Q: How does a binder cover a mostly nonpolar patch of helices without stranding the charged and polar groups around it? That is the problem posed by this site on an anti-anti-sigma factor from Actinoplanes friuliensis.

The target sequence is: MVRVTVSGDVDAGTAPMLDRALQQALDQGQDRLEIDLAGVTHFSCAGLVVLVQTAERCRGDFVVVRTAAAVRRLLRVLDPPPLPSASSEGVTAELRF

The starting design, an 85-residue minibinder, is: MSKKDIIKVLIKEMKEAIDEYKKEAGEEEEEEEEEEEEEEEYTLDDLKEILEIAEKIIEKVGPDKITPTFKRAYEDMEFVFKKLA

Structure prediction before any mutation:
Amino acid sequence: MVRVTVSGDVDAGTAPMLDRALQQALDQGQDRLEIDLAGVTHFSCAGLVVLVQTAERCRGDFVVVRTAAAVRRLLRVLDPPPLPSASSEGVTAELRF
Amino acid sequence: MSKKDIIKVLIKEMKEAIDEYKKEAGEEEEEEEEEEEEEEEYTLDDLKEILEIAEKIIEKVGPDKITPTFKRAYEDMEFVFKKLA
């Protein structure tokens, strides 16, 4: 399992760094990628498209384990929002913006 | 979730940012919201058209005079368009 922890603002200025971090996480070849967004203070469609495309490339489980209010506001536009998952421990990457 | 869902989310975010810009600027009292046909599916061509409109607004107003909210929304839209194109 690989976990990526994100904090701060996610927008067009920061999404490229998030994209690279998620690509590097996928390259580890783990069977589960966990995304922790609890520390996110702003989340735009730039961040969403990066997450969706990462999920499409992920061959194992792709799970958003925690969200923040900024993230939940954006996800409400979707059909049923993805369910928060249980947390677990493993390889972690932290992104602060 | 599909590319069409992402485009739908982006269009809603852009509309919200434009509305917030109008409130912050205090200039628009007329409704810019067009009662357009209710499109249930948006395409990349629709996104490109909206991006071009935003660029014309920036050119008309001046890039140093647009609000930070509008600028952030435009940059998000440009990023998403490049990702989906």
């Amino acid at each position: 399992m690989v976990r990526v922890t994100v904090s701060g603002d996610v927008d067009a200025g920061t999404a490229p760094m998030l994209d690279r971090a998620l690509q590097q996480a996928l390259d580890q070849g783990q069977d589960r990628l966990e995304i922790d967004l609890a520390g996110v203070t702003h989340f735009s469609c730039a961040g969403l498209v990066v997450l969706v495309q990462t999920a499409e490339r992920c061959r194992g489980d792709f799970v958003v384990v925690r969200t923040a209010a900024a993230v939940r506001r954006l996800l409400r536009v979707l059909d049923p929002p993805p369910l928060p998952s249980a947390s677990s421990e493993g390889v972690t990457a932290e992104l602060r913006f | 979730m599909s590319k069409k869902d992402i485009i739908k989310v982006l269009i809603k975010e852009m509309k919200e940012a434009i509305d917030e810009y109008k409130k912050e600027a205090g200039e628009e009292e007329e409704e810019e919201e067009e009662e357009e046909e209710e499109e249930e599916e948006y395409t990349l061509d629709d996104l490109k058209e909206i991006l071009e409109i935003a660029e014309k607004i920036i050119e008309k107003v001046g890039p140093d005079k647009i609000t930070p909210t509008f600028k952030r929304a435009y940059e998000d839209m440009e990023f998403v368009f490049k990702k989906l194109a």

A: It has to fit the greasy surface closely and offer partners to any polar groups it buries. All structures and binding changes here are computed, not measured in a lab. Each substitution is made in the binder and judged against the baseline, the best design so far.

Q: I6, in the binder's first helix, rests on target V49 and V52. Is binding predicted to be lost with I6->V?

A: No, it is preserved. Valine reaches both residues plus target L48, so one carbon fewer seems tolerable. The starting design remains the baseline.

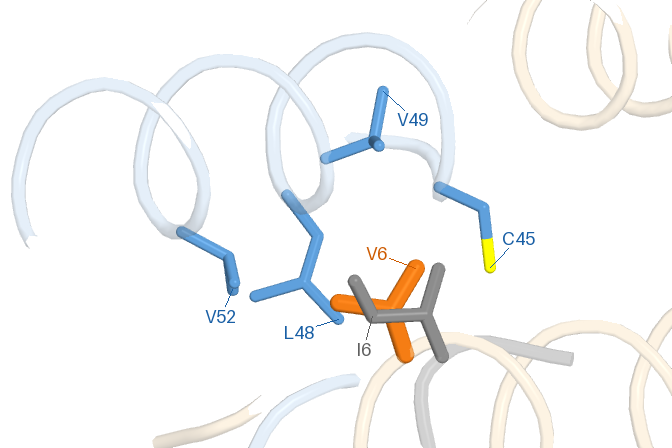
I6->V beside target C45, L48, V49 and V52, with the old side chain gray, the new one orange and target residues blue. Only one of the repeated predictions is pictured each time, with dashes for its possible hydrogen bonds; the text counts only contacts that most of the models share.

Q: Binder L10 touches target C45, while D76, in the third helix, hydrogen-bonds to target S44 and the backbone of A12. Is predicted binding worse or better with L10->F + D76->A?

A: Much worse, and the binder has no reliable placement. The ring may crowd C45, and alanine cannot make aspartate's hydrogen bonds, but the two effects cannot be separated.

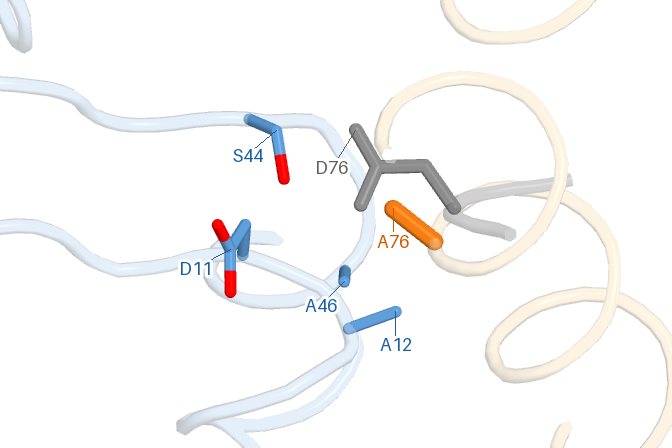
D76->A, laid onto the earlier design's pose, with target D11, A12, S44 and A46.

Q: Binder V9 contacts target C45, L74 and V77. Binder R72 forms salt bridges with target D9 and D11 and a hydrogen bond with H42. Is the V9->P + R72->S variant predicted to be a poorer binder than the baseline?

A: Yes, a poorer binder, with an uncertain pose. Proline may disrupt the first helix, and serine gives up the positive charge. Either could be responsible.

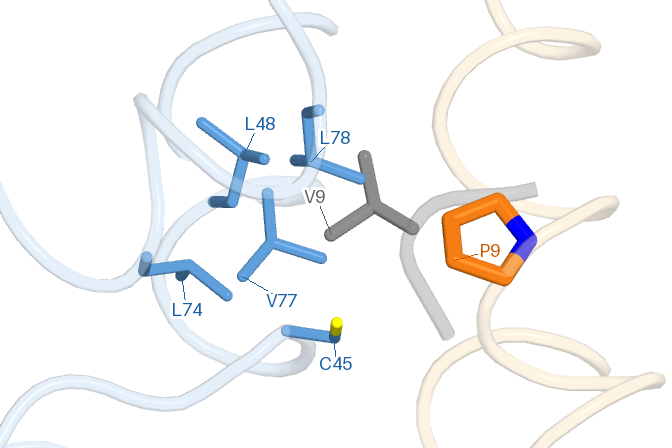
V9->P with target C45, L48, L74, V77 and L78.

Q: Binder F79 sits among target A12, A15, P16, A46, V49 and V50. Does changing it along with V9, as V9->L + F79->L, represent a predicted improvement?

A: No, a regression, and no dependable pose emerges. Leucine may underfill the space the ring occupies, though the substitution at position 9 could also contribute.

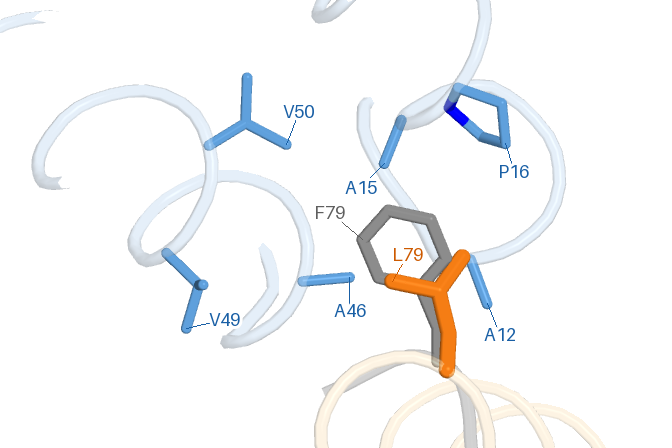
F79->L with target A12, A15, P16, A46, V49 and V50.

Q: E16, in the binder's first helix, has no persistent contact with the target. Is the E16->D variant predicted to bind more strongly?

A: No, it appears comparable. Aspartate keeps the charge and likewise finds no lasting partner. Binder E13 gains a hydrogen bond to the backbone of target C45, but the baseline stays.

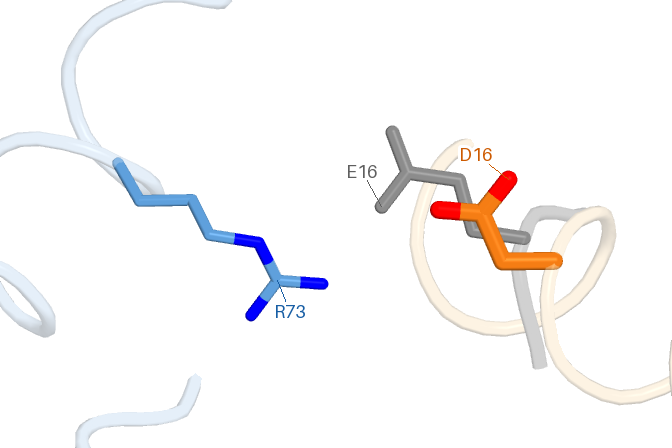
E16->D with target R73.

Q: Is binding expected to be lost with V9->E, which puts an acid where valine meets target C45, L74 and V77?

A: No, it is preserved, though the substitution is not kept. Glutamate touches only C45. Position 9 may be exposed enough for the carboxylate to stay in water.

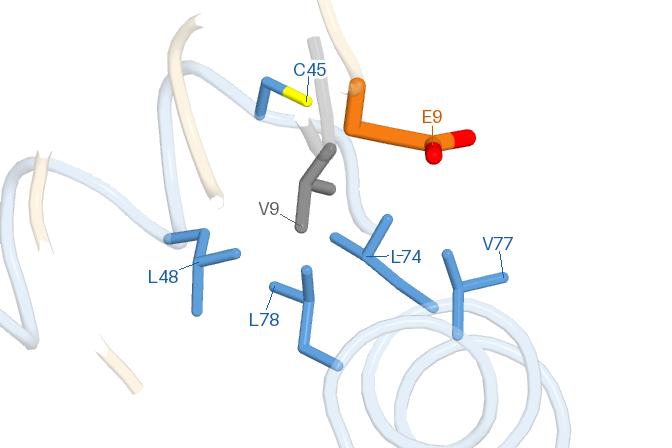
V9->E with target C45, L48, L74, V77 and L78.

Q: Is modelled binding worse or better with I6->R, at the position lying against target V49 and V52?

A: Far worse, and the prediction cannot settle on a pose. Since valine is tolerated here, the likely trouble is forcing a long, charged side chain onto a nonpolar surface.

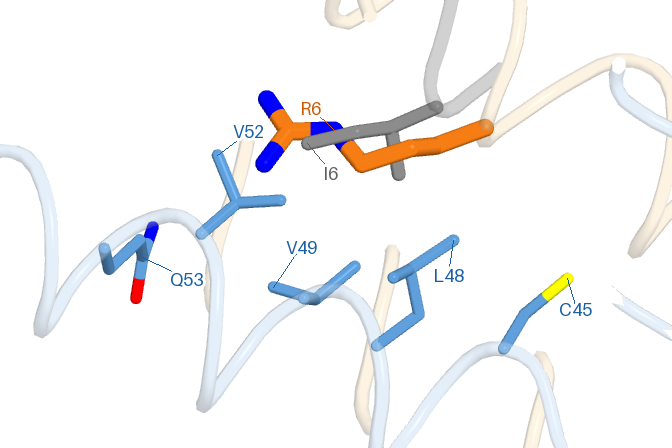
I6->R with target C45, L48, V49, V52 and Q53.

Q: Binder D76 bonds to target S44 and A12, and F79 fills the neighboring nonpolar hollow. Is the D76->V + F79->W variant predicted to be a poorer binder?

A: Yes, a much poorer one, without a trustworthy pose. Valine has no side-chain group for hydrogen bonding, and tryptophan may be too large for the hollow. Neither can be singled out.

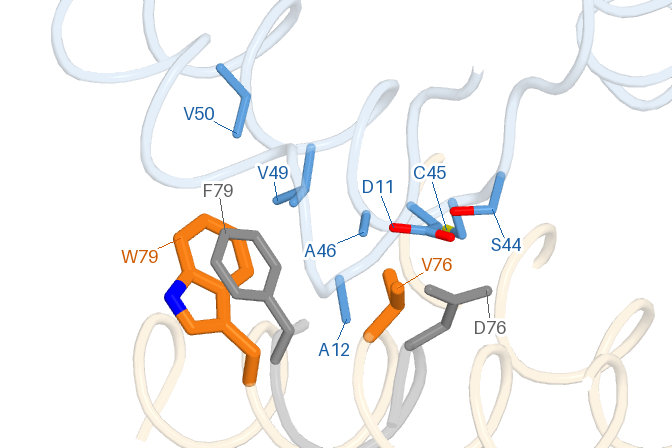
D76->V + F79->W, laid onto the earlier design's pose, with target D11, A12, S44, C45, A46, V49 and V50.

Q: Does F79->G, removing the ring from between target P16, V49 and their neighbors, represent a predicted improvement?

A: No, a large regression, leaving the binder's position unresolved. Glycine presumably leaves the hollow empty, and its flexibility may also loosen the helix.

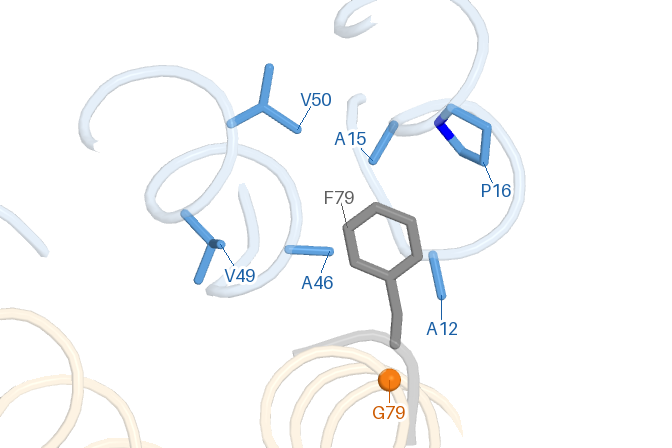
F79->G with target A12, A15, P16, A46, V49 and V50.

Q: M1, at the binder's tip, lies on target L48, V52 and L78. Is the M1->L variant predicted to bind more strongly?

A: No, it appears comparable. Leucine, similar in size and greasiness, covers the same residues. The baseline is still the starting design.

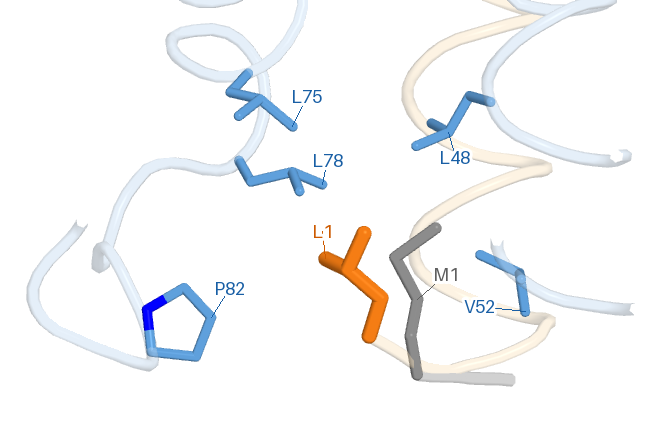
M1->L with target L48, V52, L75, L78 and P82.

Q: K83, in the binder's third helix, forms a salt bridge with target D19, touches V49 and Q53, and has a backbone hydrogen bond with Q53. Is binding predicted to be lost with K83->Y?

A: No, it is gained, and this design becomes the baseline. Tyrosine hydrogen-bonds to target D19 and lies against D19, V49, V50 and Q53. Its ring probably covers the nonpolar surface better while its hydroxyl still serves the acid.

Elsewhere, binder K3 gains a hydrogen bond to target Q53 and a salt bridge with E56, and binder I6 reaches target C45. Binder R72 loses its salt bridges with target D9 and D11, so those seem dispensable.

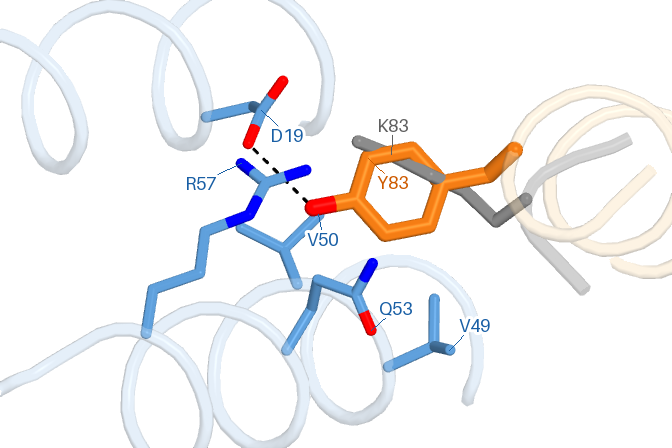
K83->Y with target D19, V49, V50, Q53 and R57.

Q: Binder I6 now contacts target C45, L48, V49 and V52. Is predicted binding worse or better with I6->V on this baseline?

A: Neither; essentially unchanged. Valine keeps only L48 and V49, while binder D5 picks up target L78. A smaller branched hydrophobe again seems adequate, but isoleucine stays.

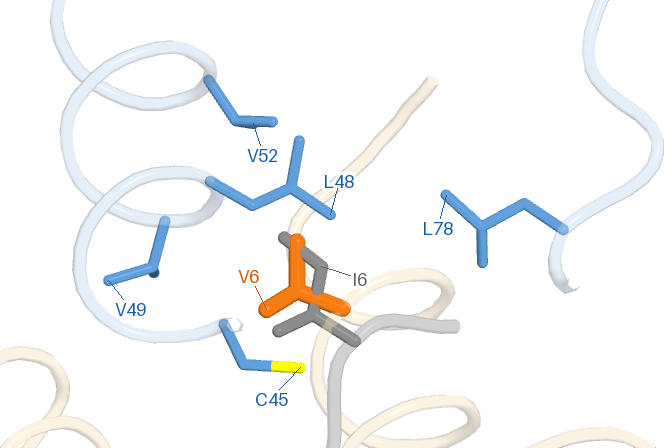
I6->V with target C45, L48, V49, V52 and L78.

Q: Binder F79 still occupies the hollow running from target A12 to V50. Is the variant with F79->L alone predicted to be a poorer binder than the baseline?

A: Yes, far poorer, with no well-defined pose. This time leucine is isolated as the cause. Being nonpolar is apparently not enough, and the hollow probably needs the ring's size and flat shape.

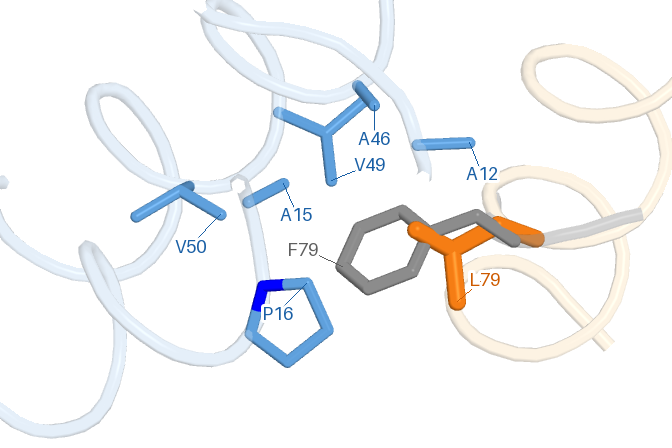
F79->L with target A12, A15, P16, A46, V49 and V50.

Q: In this baseline, binder D76 hydrogen-bonds to target S44. Does D76->S represent a predicted improvement?

A: No, a regression. Serine also bonds to S44, so losing that bond is not the explanation. Binder K3 lets go of target Q53 and E56, and I6 leaves C45, although binder D5 and V9 gain nonpolar contacts. Aspartate's length or charge may help seat the binder.

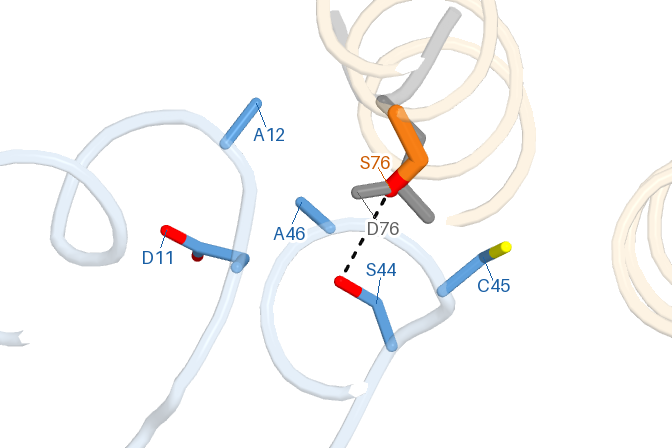
D76->S with target D11, A12, S44, C45 and A46.

Q: Binder Y83 bonds to target D19 and covers V49, V50 and Q53. Is the Y83->Q variant predicted to bind more strongly?

A: No, it appears to bind more weakly. Glutamine touches target V49 and makes a backbone hydrogen bond with Q53, but misses D19 and V50. Binder R72 regains its salt bridges and D76 its bond to target A12, while K3 loses its polar links. The ring's coverage seems to matter more than the recovered bonds.

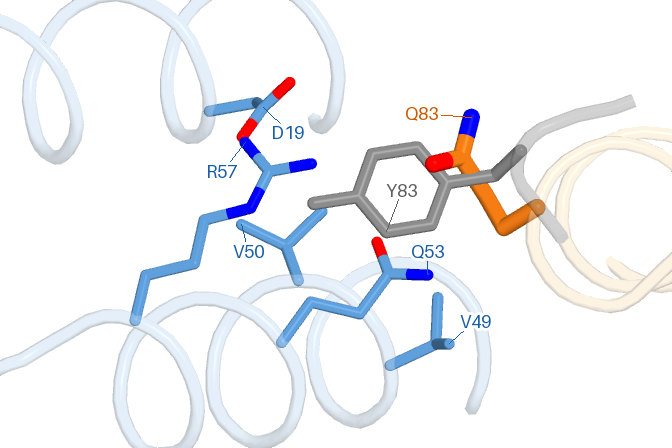
Y83->Q with target D19, V49, V50, Q53 and R57.

Q: Binder M1 rests on target L48, V52 and L78. The binder's own D19, in its first helix, has no regular target contact. Is binding predicted to be lost with M1->T + D19->K?

A: No, there is a large gain, and this design becomes the baseline. Neither new residue holds a steady contact. Binder K3 now leans on target V52, and binder V9 leaves target L78, which hardly explains the gain. Lysine might improve the charge balance of this very acidic binder, or threonine might let its tip settle differently, but neither can be credited alone.

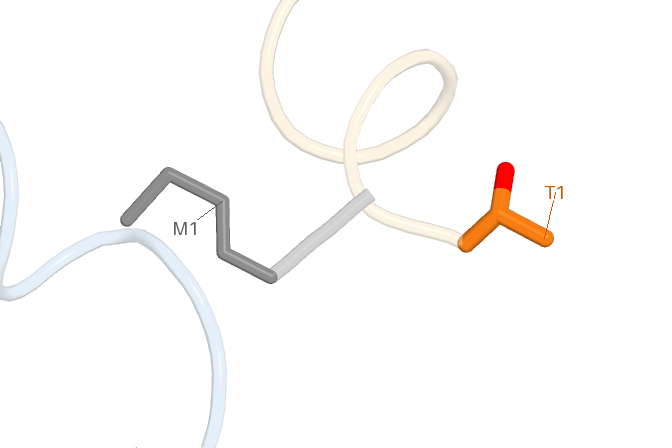
M1->T, with the old binder laid onto the new pose and no target residue close enough to be drawn.

Q: Binder Y83 still spans target D19, V49, V50 and Q53. Is modelled binding worse or better with Y83->R?

A: Worse. Arginine forms a salt bridge with target D19, hydrogen-bonds to Q53 and touches V49, but misses V50. Binder R72 recovers its polar contacts, while binder S2 and K3 leave target V52 and K3 loses its bond to Q53. Like lysine and glutamine, arginine probably cannot match the ring's broad fit.

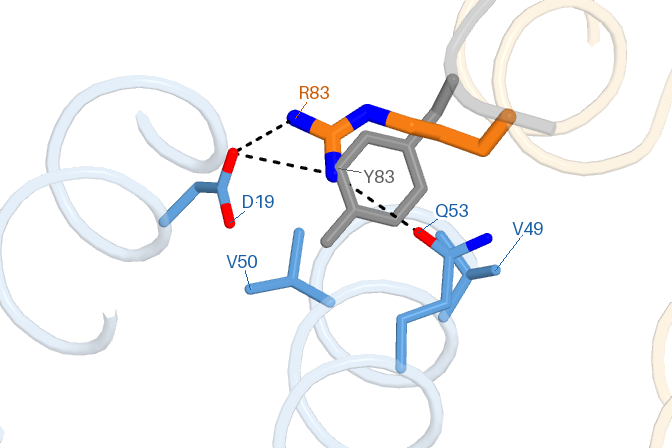
Y83->R with target D19, V49, V50 and Q53.

Q: Which design comes out best overall?

A: The one carrying M1->T + D19->K + K83->Y. It is predicted to bind far better than the start, with a confidently modelled interface.

Its sequence is: TSKKDIIKVLIKEMKEAIKEYKKEAGEEEEEEEEEEEEEEEYTLDDLKEILEIAEKIIEKVGPDKITPTFKRAYEDMEFVFKYLA

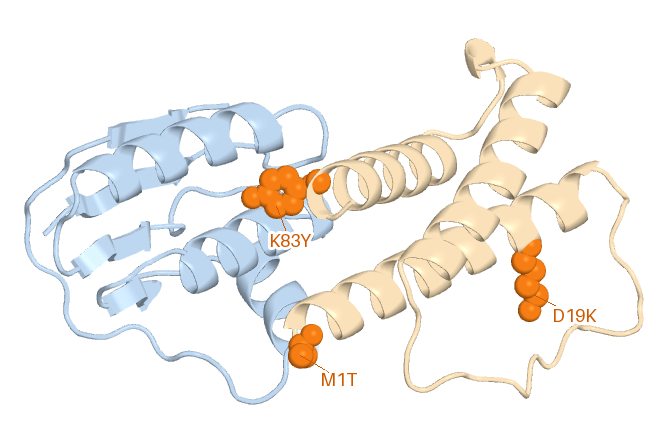
The whole final complex, with the target pale blue, the binder pale orange and side chains that differ from the start as orange spheres.

Q: What does this target want from a binder?

A: The predictions favor two aromatic residues on the binder's third helix: F79 in the hollow formed by target A12, A15, P16, A46, V49 and V50, and Y83 covering target V49, V50 and Q53 while bonding to D19. Nearby, they prefer aspartate at binder position 76, facing target S44.

On the first helix, they favor isoleucine or valine at position 6, against target L48 and V49. Binder K3 pairs with target Q53 and E56, and binder L10, V80 and L84 add nonpolar contacts, though none of these is varied alone. T1 and K19 are favored as a pair, while positions 9 and 16 tolerate some change.

The predictions argue against arginine at 6, leucine or glycine at 79, serine at 76, and flexible polar side chains in place of Y83. At this site, closely fitted nonpolar coverage appears to count for more than extra salt bridges.